# Nanobody variants against a 2Fe-2S ferredoxin-type protein

The target was a 2Fe-2S ferredoxin-type domain-containing protein from Platyhelminthes.

Target sequence: MNRFFRVQLTFEWPDGGGRKTVQANVGDTLFDVVLNNNLDIDGFGACDGELACSTCHLILSDDVYNRLPNPPSEEELDLLDTAPLITDTSRLGCQVIVSEEMDGALIKIPEFVFDTRP

Starting nanobody, numbered sequentially along the chain: QVQLVETGGGLVQAGGSLRLSCAASGRTISNYIMAWFRQAPGTEREFVALIFPGGYTLYADSVKGRFVISRDNDKNMAYLQMNSLKSEDTAIYYCGAVDIARARSVLDPDNYDYWGQGTQVTVSS

Predicted complex (target, then binder):
């Protein structure tokens, strides 16, 4: 594995809950990054990354969102529409593959994660 | 199910070029990440290059500037153009595929659902 395929990502908790910068492997999903780094996000990943819930909801900056190599599918958009605190740059973490362009990205954690599975 | 068949391997002198093809059947690859990995004797499969449905590409440092991955969704094909070949490029080259919606850790060969049989590339000095 080539060591240069790693980037730094900064996760920001809501309401002054702080920030944490972690190393992420290019090719992993943001869902994997959260789990592999044991980030404390209540209720995160209820469907275990299977694109069946909105609990891996993360908020990206405009520039990162627009540079991502895989735009959201209709399936992802439908699930996001049911998430609380959705924004124009919201993604489901299991659908975002870490790319080199994400180095230094700030990723915001929404204040409330809601499981919308039937 | 997706079936993958690689072609285009062979013997080539250092500095030469080869073009590998990966023919897919069973399903369209339009939603798949397509990748090339290679394996030399006594080693594990090593990432070479990948290409997303939308055309984003990523290359191993050892091949950047020499290899070009491409895809043709209409023909259900992926390709690897290999230029300026070195003896170190000698390996069996494998085409792999994984649905982008299910993809994770895509530099790890264990996370590809479908593989071809491989095609041998031998670079002589």
């Amino acid at each position: 594995m080539n060591r240069f395929f790693r980037v730094q990502l900064t996760f920001e908790w809501p309401d002054g809950g702080g920030r944490k910068t972690v190393q992420a492997n290019v090719g992993d999903t943001l869902f994997d990054v959260v789990l592999n780094n044991n980030l404390d996000i209540d209720g995160f990943g209820a469907c275990d990354g299977e694109l069946a819930c909105s609990t891996c909801h993360l908020i990206l900056s405009d520039d990162v969102y627009n540079r991502l190599p895989n735009p959201p599918s209709e399936e992802e958009l439908d699930l996001l529409d049911t998430a609380p605190l959705i924004t124009d740059t919201s993604r489901l973490g299991c659908q975002v593959i870490v790319s080199e362009e994400m180095d230094g990205a700030l990723i915001k954690i929404p204040e409330f994660v809601f499981d919308t599975r039937p | 199910q997706v079936q993958l068949v690689e072609t285009g391997g062979g013997l080539v002198q250092a500095g030469g070029s080869l073009r590998l093809s990966c023919a897919a059947s069973g399903r369209t690859i339009s939603n798949y990440i397509m990748a090339w990995f290679r394996q030399a004797p006594g080693t594990e499969r090593e990432f070479v290059a990948l290409i997303f449905p939308g055309g984003y590409t990523l290359y191993a440092d050892s091949v950047k500037g020499r290899f070009v991955i491409s895809r043709d969704n209409d023909k259900n094909m992926a390709y690897l153009q290999m230029n300026s070949l070195k003896s170190e490029d000698t390996a069996i080259y494998y085409c792999g595929a994984v649905d982008i919606a299910r993809a994770r850790s895509v530099l790890d060969p264990d996370n590809y659902d479908y593989w071809g049989q491989g095609t041998q590339v031998t670079v002589s000095s």

All structures and binding outcomes described here were predicted by computation, and none was measured.

## Variant 1: A101K

With A101K in CDR3, the nanobody came out ahead of the starting design in the prediction. Ala101 had made a backbone hydrogen bond to target Gln95. Lysine kept that bond and reached target Glu75, lying against it and forming a salt bridge. Nanobody framework residue Asp61 also gained contact with target Phe4. The longer side chain may have helped here, although the contacts did not separate the effects of charge, packing and the distant adjustment. This variant became the baseline.

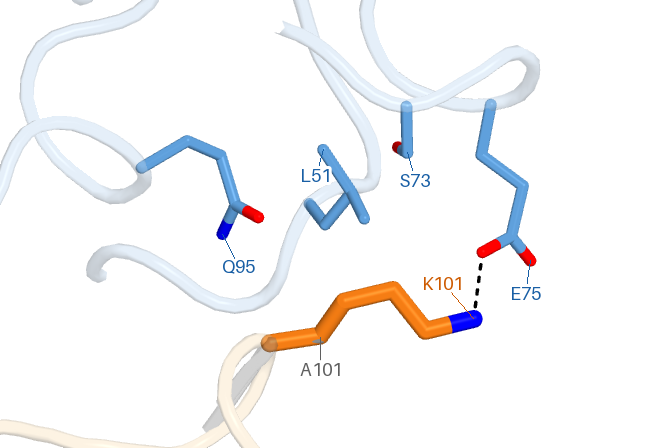
A101K is shown with the old side chain in gray, the new one in orange, and target Leu51, Ser73, Glu75 and Gln95 in blue. These views use one predicted model apiece and draw its polar contacts as dashes; the text follows the consensus of the predictions, so the two can differ.

## Variant 2: L107F

The CDR3 edit L107F came out far behind the baseline in the prediction. Leu107 had rested against target Phe5, whereas phenylalanine met target Phe4 and Val26. Nanobody Leu58 also lost contact with Phe5, and nanobody Arg104 lost its packing against target Asp32. The larger ring may have fitted poorly among its existing nanobody neighbors. The edit was set aside.

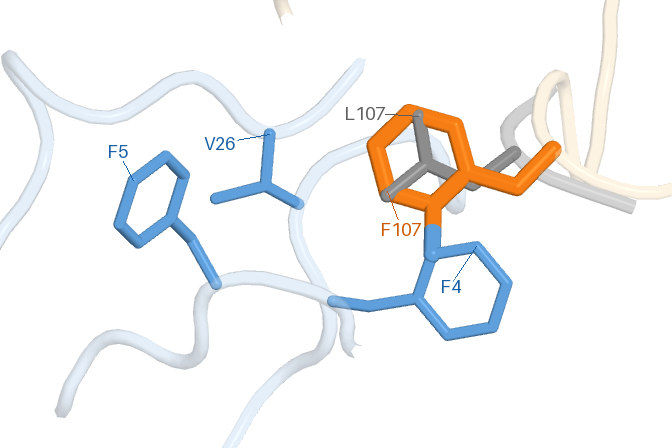
L107F is shown with target Phe4, Phe5 and Val26.

## Variant 3: Y56V, Y59H and V106L

Combining Y56V and Y59H in CDR2 with V106L in CDR3 left the variant far behind in the prediction, with no reliable binding geometry. In the baseline, Tyr56 lay against target Pro69 and Ser99, and Tyr59 only grazed target Phe5. Val106 sat against target Gly27 and shared a backbone hydrogen bond with it. Removing a broad ring or enlarging a residue so near the target backbone could each have been costly, but their effects were not separable. The baseline was retained.

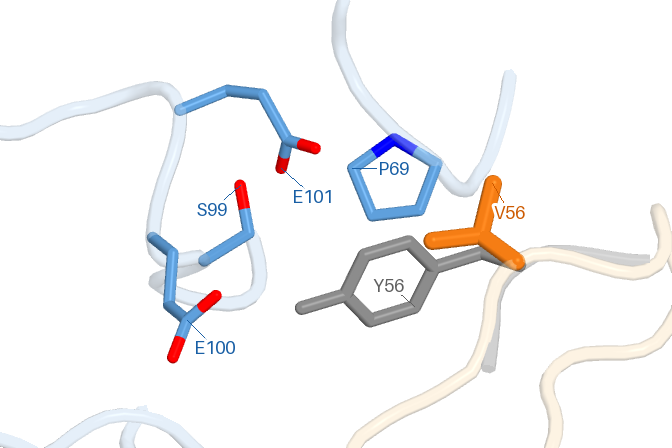
Y56V is shown with target Pro69, Ser99, Glu100 and Glu101.

## Variant 4: Y56I and K101L

The variant carrying Y56I and K101L came out behind in the prediction. Ile56 kept contact with target Pro69 but no longer reached Ser99. Leu101 gave up the salt bridge to target Glu75 and the backbone hydrogen bond to Gln95, only brushing those residues and Ser73. Nanobody Phe52 also lost contact with target Asn70. The interface thus thinned at both edited sites, and neither edit was kept.

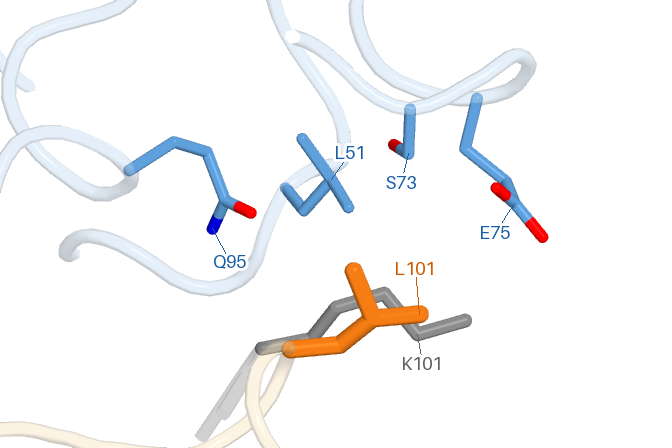
K101L is shown with target Leu51, Ser73, Glu75 and Gln95.

## Variant 5: I100M and L107F

Together, the CDR3 edits I100M and L107F came out far behind in the prediction, and the complex could not be modelled with confidence. Baseline Ile100 had touched target Asn70, and Leu107 had touched target Phe5. Since L107F had already done poorly alone, the result said little about methionine except that it offered no rescue. Both edits were discarded.

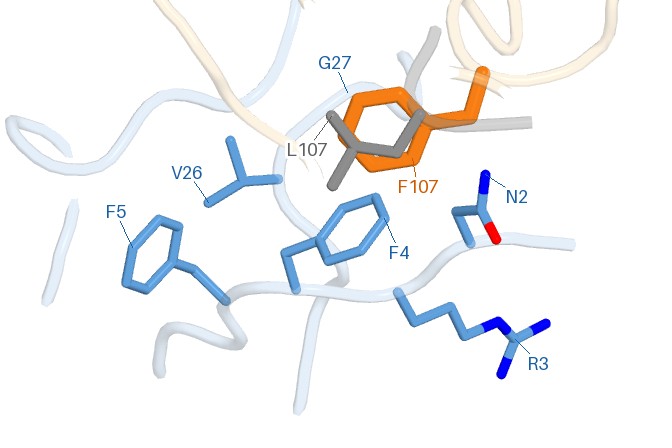
L107F is shown with target residues including Phe4, Phe5, Val26 and Gly27.

## Variant 6: Y56I and S105R

Pairing Y56I with the CDR3 edit S105R put the design far behind in the prediction. Ile56 again touched target Pro69 without reaching Ser99. Arg105 preserved the backbone hydrogen bond to target Gly27 but lost the hydrogen bond that serine had made to Asp28. Packing also disappeared between nanobody Phe52 and target Asn70, and between nanobody Arg104 and target Asp32. Despite the acidic residues nearby, the new arginine formed no salt bridge, suggesting that a short polar group suited this site better. The baseline stayed unchanged.

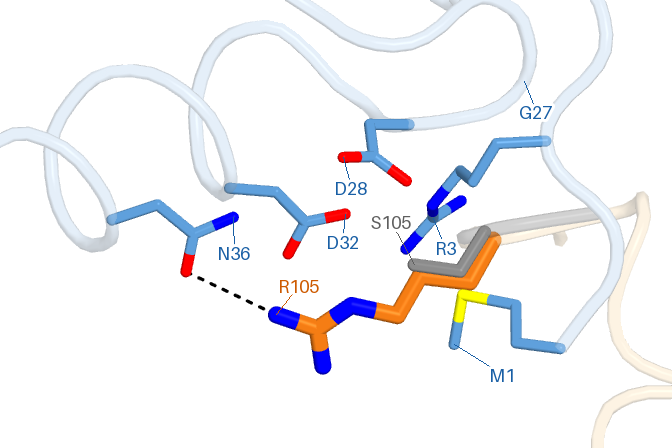
S105R is shown with target residues including Gly27, Asp28 and Asp32.

## Variant 7: L58M and L107F

L58M in CDR2, made together with L107F, came out ahead in the prediction. Leu58 had contacted target Phe5 and Glu100, whereas Met58 lay against Val26 and Ser99. Phe107 likewise left Phe5 for Val26. Nanobody Tyr56 gained a hydrogen bond to target Glu101, and nanobody Lys101 gained contact with target Ser73, although Arg104 again lost its packing against target Asp32.

Phe107 had fared badly in both variants that retained Leu58. Flexible, unbranched methionine may have accommodated the ring, allowing both side chains to settle around target Val26. L58M was never examined alone, so the value of the phenylalanine itself remained uncertain. Both edits joined A101K in the baseline.

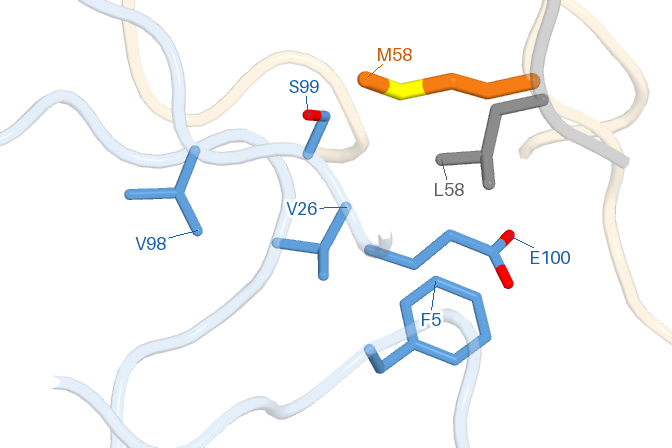
L58M is shown with target Phe5, Val26, Val98, Ser99 and Glu100.

## Variant 8: Y56F and V106L

In the prediction, Y56F with V106L came out far behind the new baseline. Phe56 retained the ring contacts with target Pro69 and Ser99 but, lacking a hydroxyl, lost the hydrogen bond and packing with Glu101. Leu106 kept its backbone hydrogen bond to target Gly27, while its packing moved from Gly27 to Ile97. Nanobody Ser105 gained a hydrogen bond to target Asp32, which evidently did not compensate. Either the missing hydroxyl or the bulkier leucine could have been responsible, and neither edit was carried forward.

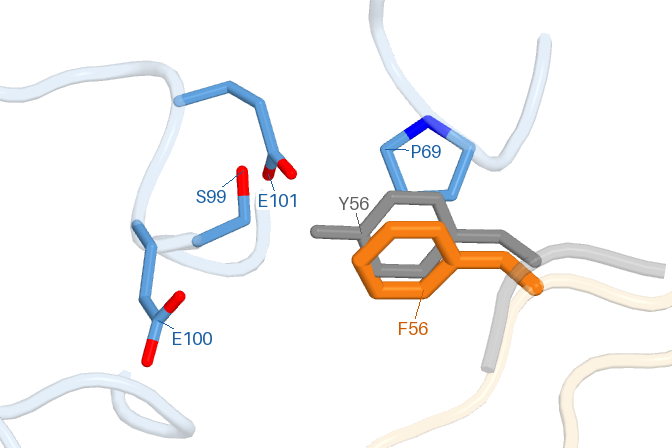
Y56F is shown with target Pro69, Ser99, Glu100 and Glu101.

## Variant 9: A103G, V106L and F107K

The CDR3 combination A103G, V106L and F107K fell far behind in the prediction and yielded no dependable model of the complex. Ala103 had made only slight contact with target Thr29 and Ile97, Val106 had fitted against Gly27, and Phe107 against Val26. Glycine could have loosened the loop, and lysine would have brought a charge to a hydrophobic patch. V106L had now appeared in several poor variants, though always with other edits. The baseline was kept.

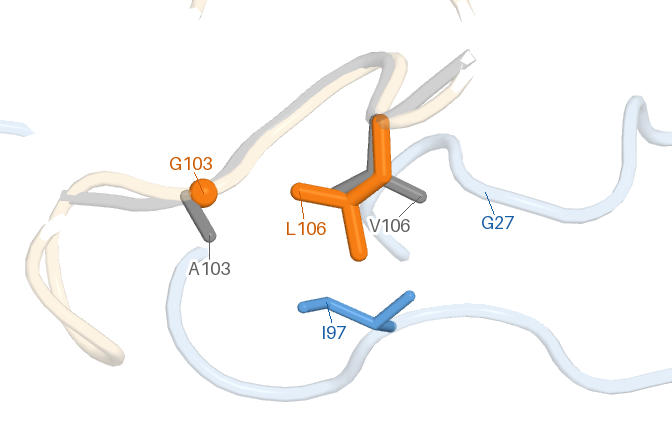
V106L and A103G are shown with target Gly27 and Ile97, with the variant laid onto the earlier design's pose.

## Variant 10: K101L

On its own, K101L came out about level with the baseline in the prediction. Lys101 had touched target Leu51 and Ser73 and formed a salt bridge with Glu75. Leucine lay against Leu51 and Glu75 and preserved the backbone hydrogen bond to target Gln95. The salt bridge therefore appeared dispensable in this background. This also cast suspicion on Y56I in variant 4, although that comparison used an earlier baseline. Lys101 remained in place.

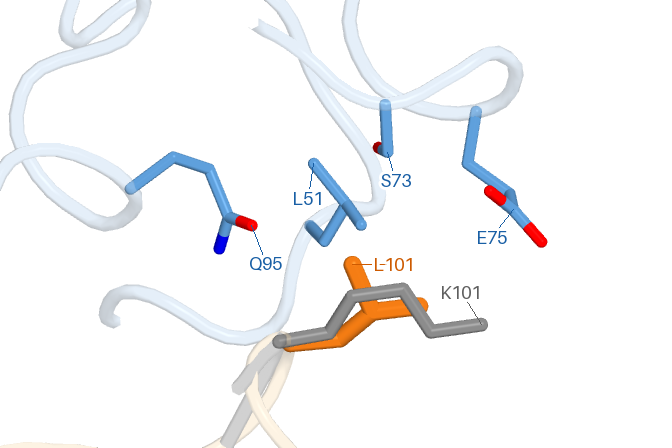
K101L is shown beside target Leu51, Ser73, Glu75 and Gln95.

## Variant 11: I33V and R104P

I33V in CDR1 and R104P in CDR3 together came out far behind in the prediction, with the nanobody's placement left uncertain. Ile33 had only skimmed target Ile97, whereas Arg104 had formed a salt bridge with target Asp32. Proline could not supply that charge and might have distorted the loop just before the residues bonded to target Gly27. A cost from I33V could not be excluded. Neither edit was adopted.

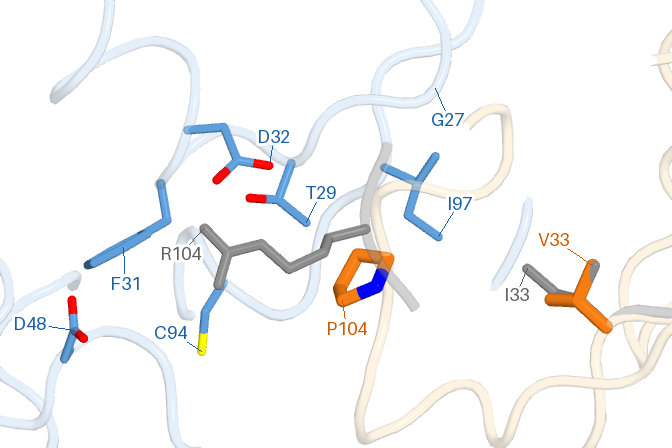
R104P and I33V are shown with target residues including Thr29, Asp32 and Ile97, with the variant overlaid on the earlier design's pose.

## Variant 12: G54L, K101S and N111K

The variant combining G54L in CDR2 with K101S and N111K in CDR3 came out ahead in the prediction. Gly54 had made no persistent contact, while leucine reached target Pro71, whose ring offered a nonpolar surface. Ser101 kept the backbone hydrogen bond to target Gln95 but gave up the contacts with Leu51, Ser73 and Glu75. Position 111 had no lasting contact with the target before or after. The new leucine contact was a plausible source of the gain, but no variant isolated it. All three edits entered the baseline.

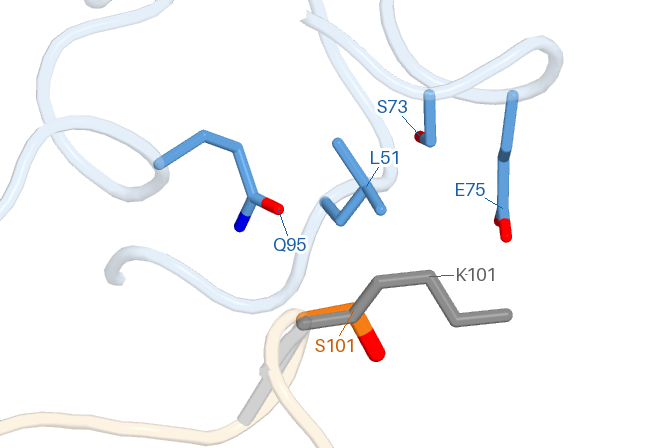
K101S is shown with target Leu51, Ser73, Glu75 and Gln95.

## Variant 13: F52R and L54D

With F52R and L54D in CDR2, the design came out far behind in the prediction, and no trustworthy arrangement of the two chains emerged. Phe52 had rested against target Pro69 and Ile97, and Leu54 against Pro71. Both edits placed charged groups where hydrophobic side chains had met nonpolar surfaces, probably sacrificing packing and making those positions costlier to bury. Both were rejected.

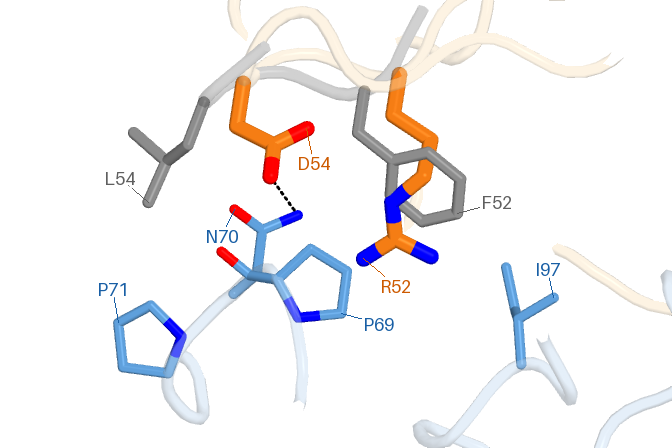
F52R and L54D are shown with target Pro69, Asn70, Pro71 and Ile97.

## Variant 14: I33V and P53Y

The prediction placed I33V with the CDR2 edit P53Y far behind the baseline, without a credible bound structure. Ile33 had lightly touched target Ile97, and Pro53 had made no consistent target contact, so direct contacts did not explain the loss. Pro53 may have shaped the loop between Phe52 and Leu54, or Ile33 may have supported neighboring side chains. The baseline was unchanged.

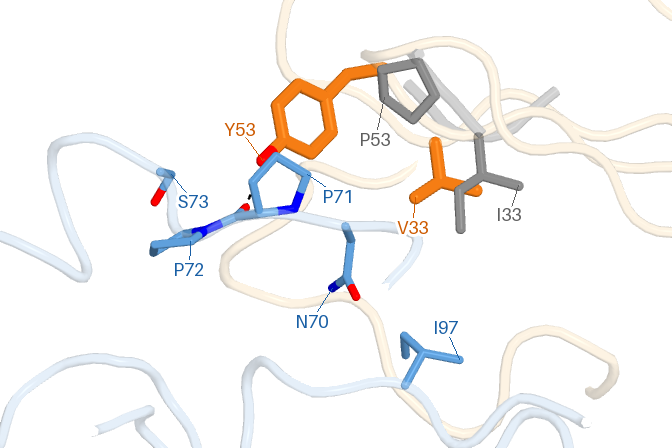
P53Y and I33V are shown with target Asn70, Pro71, Pro72, Ser73 and Ile97.

## Variant 15: I100V

The CDR3 edit I100V came out roughly even with the baseline in the prediction. Valine maintained the contact with target Asn70, and nanobody Phe52 regained contact with the same residue. The extra carbon of isoleucine apparently contributed little. Ile100 was retained.

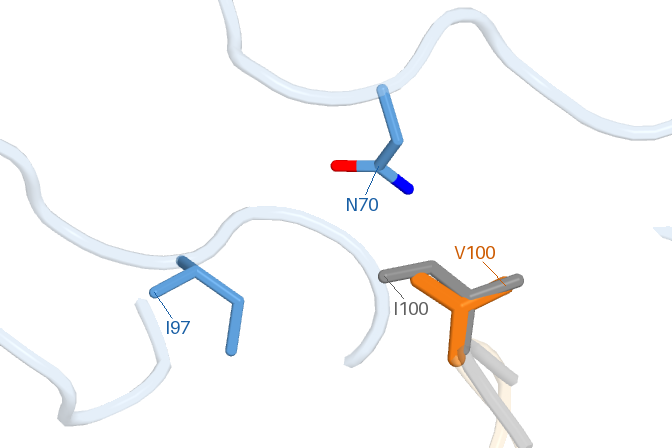
I100V is shown with target Asn70 and Ile97.

## Final design

Variant 12 was the best design overall, differing from the start by G54L, L58M, A101S, L107F and N111K. It came out far ahead of the starting nanobody in the prediction, with a confidently modelled interface.

Final sequence: QVQLVETGGGLVQAGGSLRLSCAASGRTISNYIMAWFRQAPGTEREFVALIFPLGYTMYADSVKGRFVISRDNDKNMAYLQMNSLKSEDTAIYYCGAVDISRARSVFDPDKYDYWGQGTQVTVSS

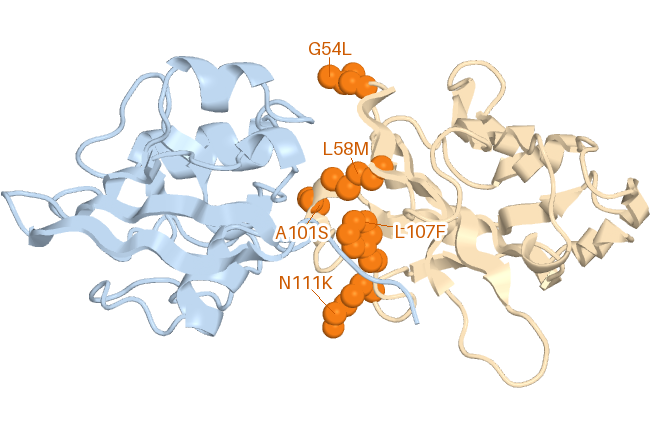
The final complex is shown with the target in pale blue, the nanobody in pale orange, and side chains that differ from the start as orange spheres.

## What the predictions favored

The predictions favored hydrophobic CDR2 side chains along the target's proline-rich loop, with Phe52 against target Pro69 and Ile97, and Leu54 against Pro71. Tyr56 supplied both a ring for target Pro69 and Ser99 and a hydroxyl for Glu101. Met58 and Phe107 met at target Val26, with Phe107 also touching target Phe4, and the phenylalanine was favored only alongside the methionine.

In CDR3, the preferred pattern was a positive Arg104 opposite target Asp32, followed by small Ser105 and Val106, both bonded through their backbones to target Gly27. Ser105 also hydrogen-bonded to target Asp28. Position 100 accepted isoleucine or valine against target Asn70. Position 101 tolerated varied side chains, with the backbone bond to target Gln95 present in every design kept. The framework contributed salt bridges from Asp61 to target Arg3 and from Lys64 to target Glu100, plus a backbone hydrogen bond from Phe47 to target Asn2.

The predictions argued against Phe107 alongside Leu58. More tentatively, because these edits were made only in combinations, they disfavored replacing Tyr56, introducing charge at 52, 54 or 107, enlarging 105 or 106, placing proline at 104, and altering Ile33 or Pro53.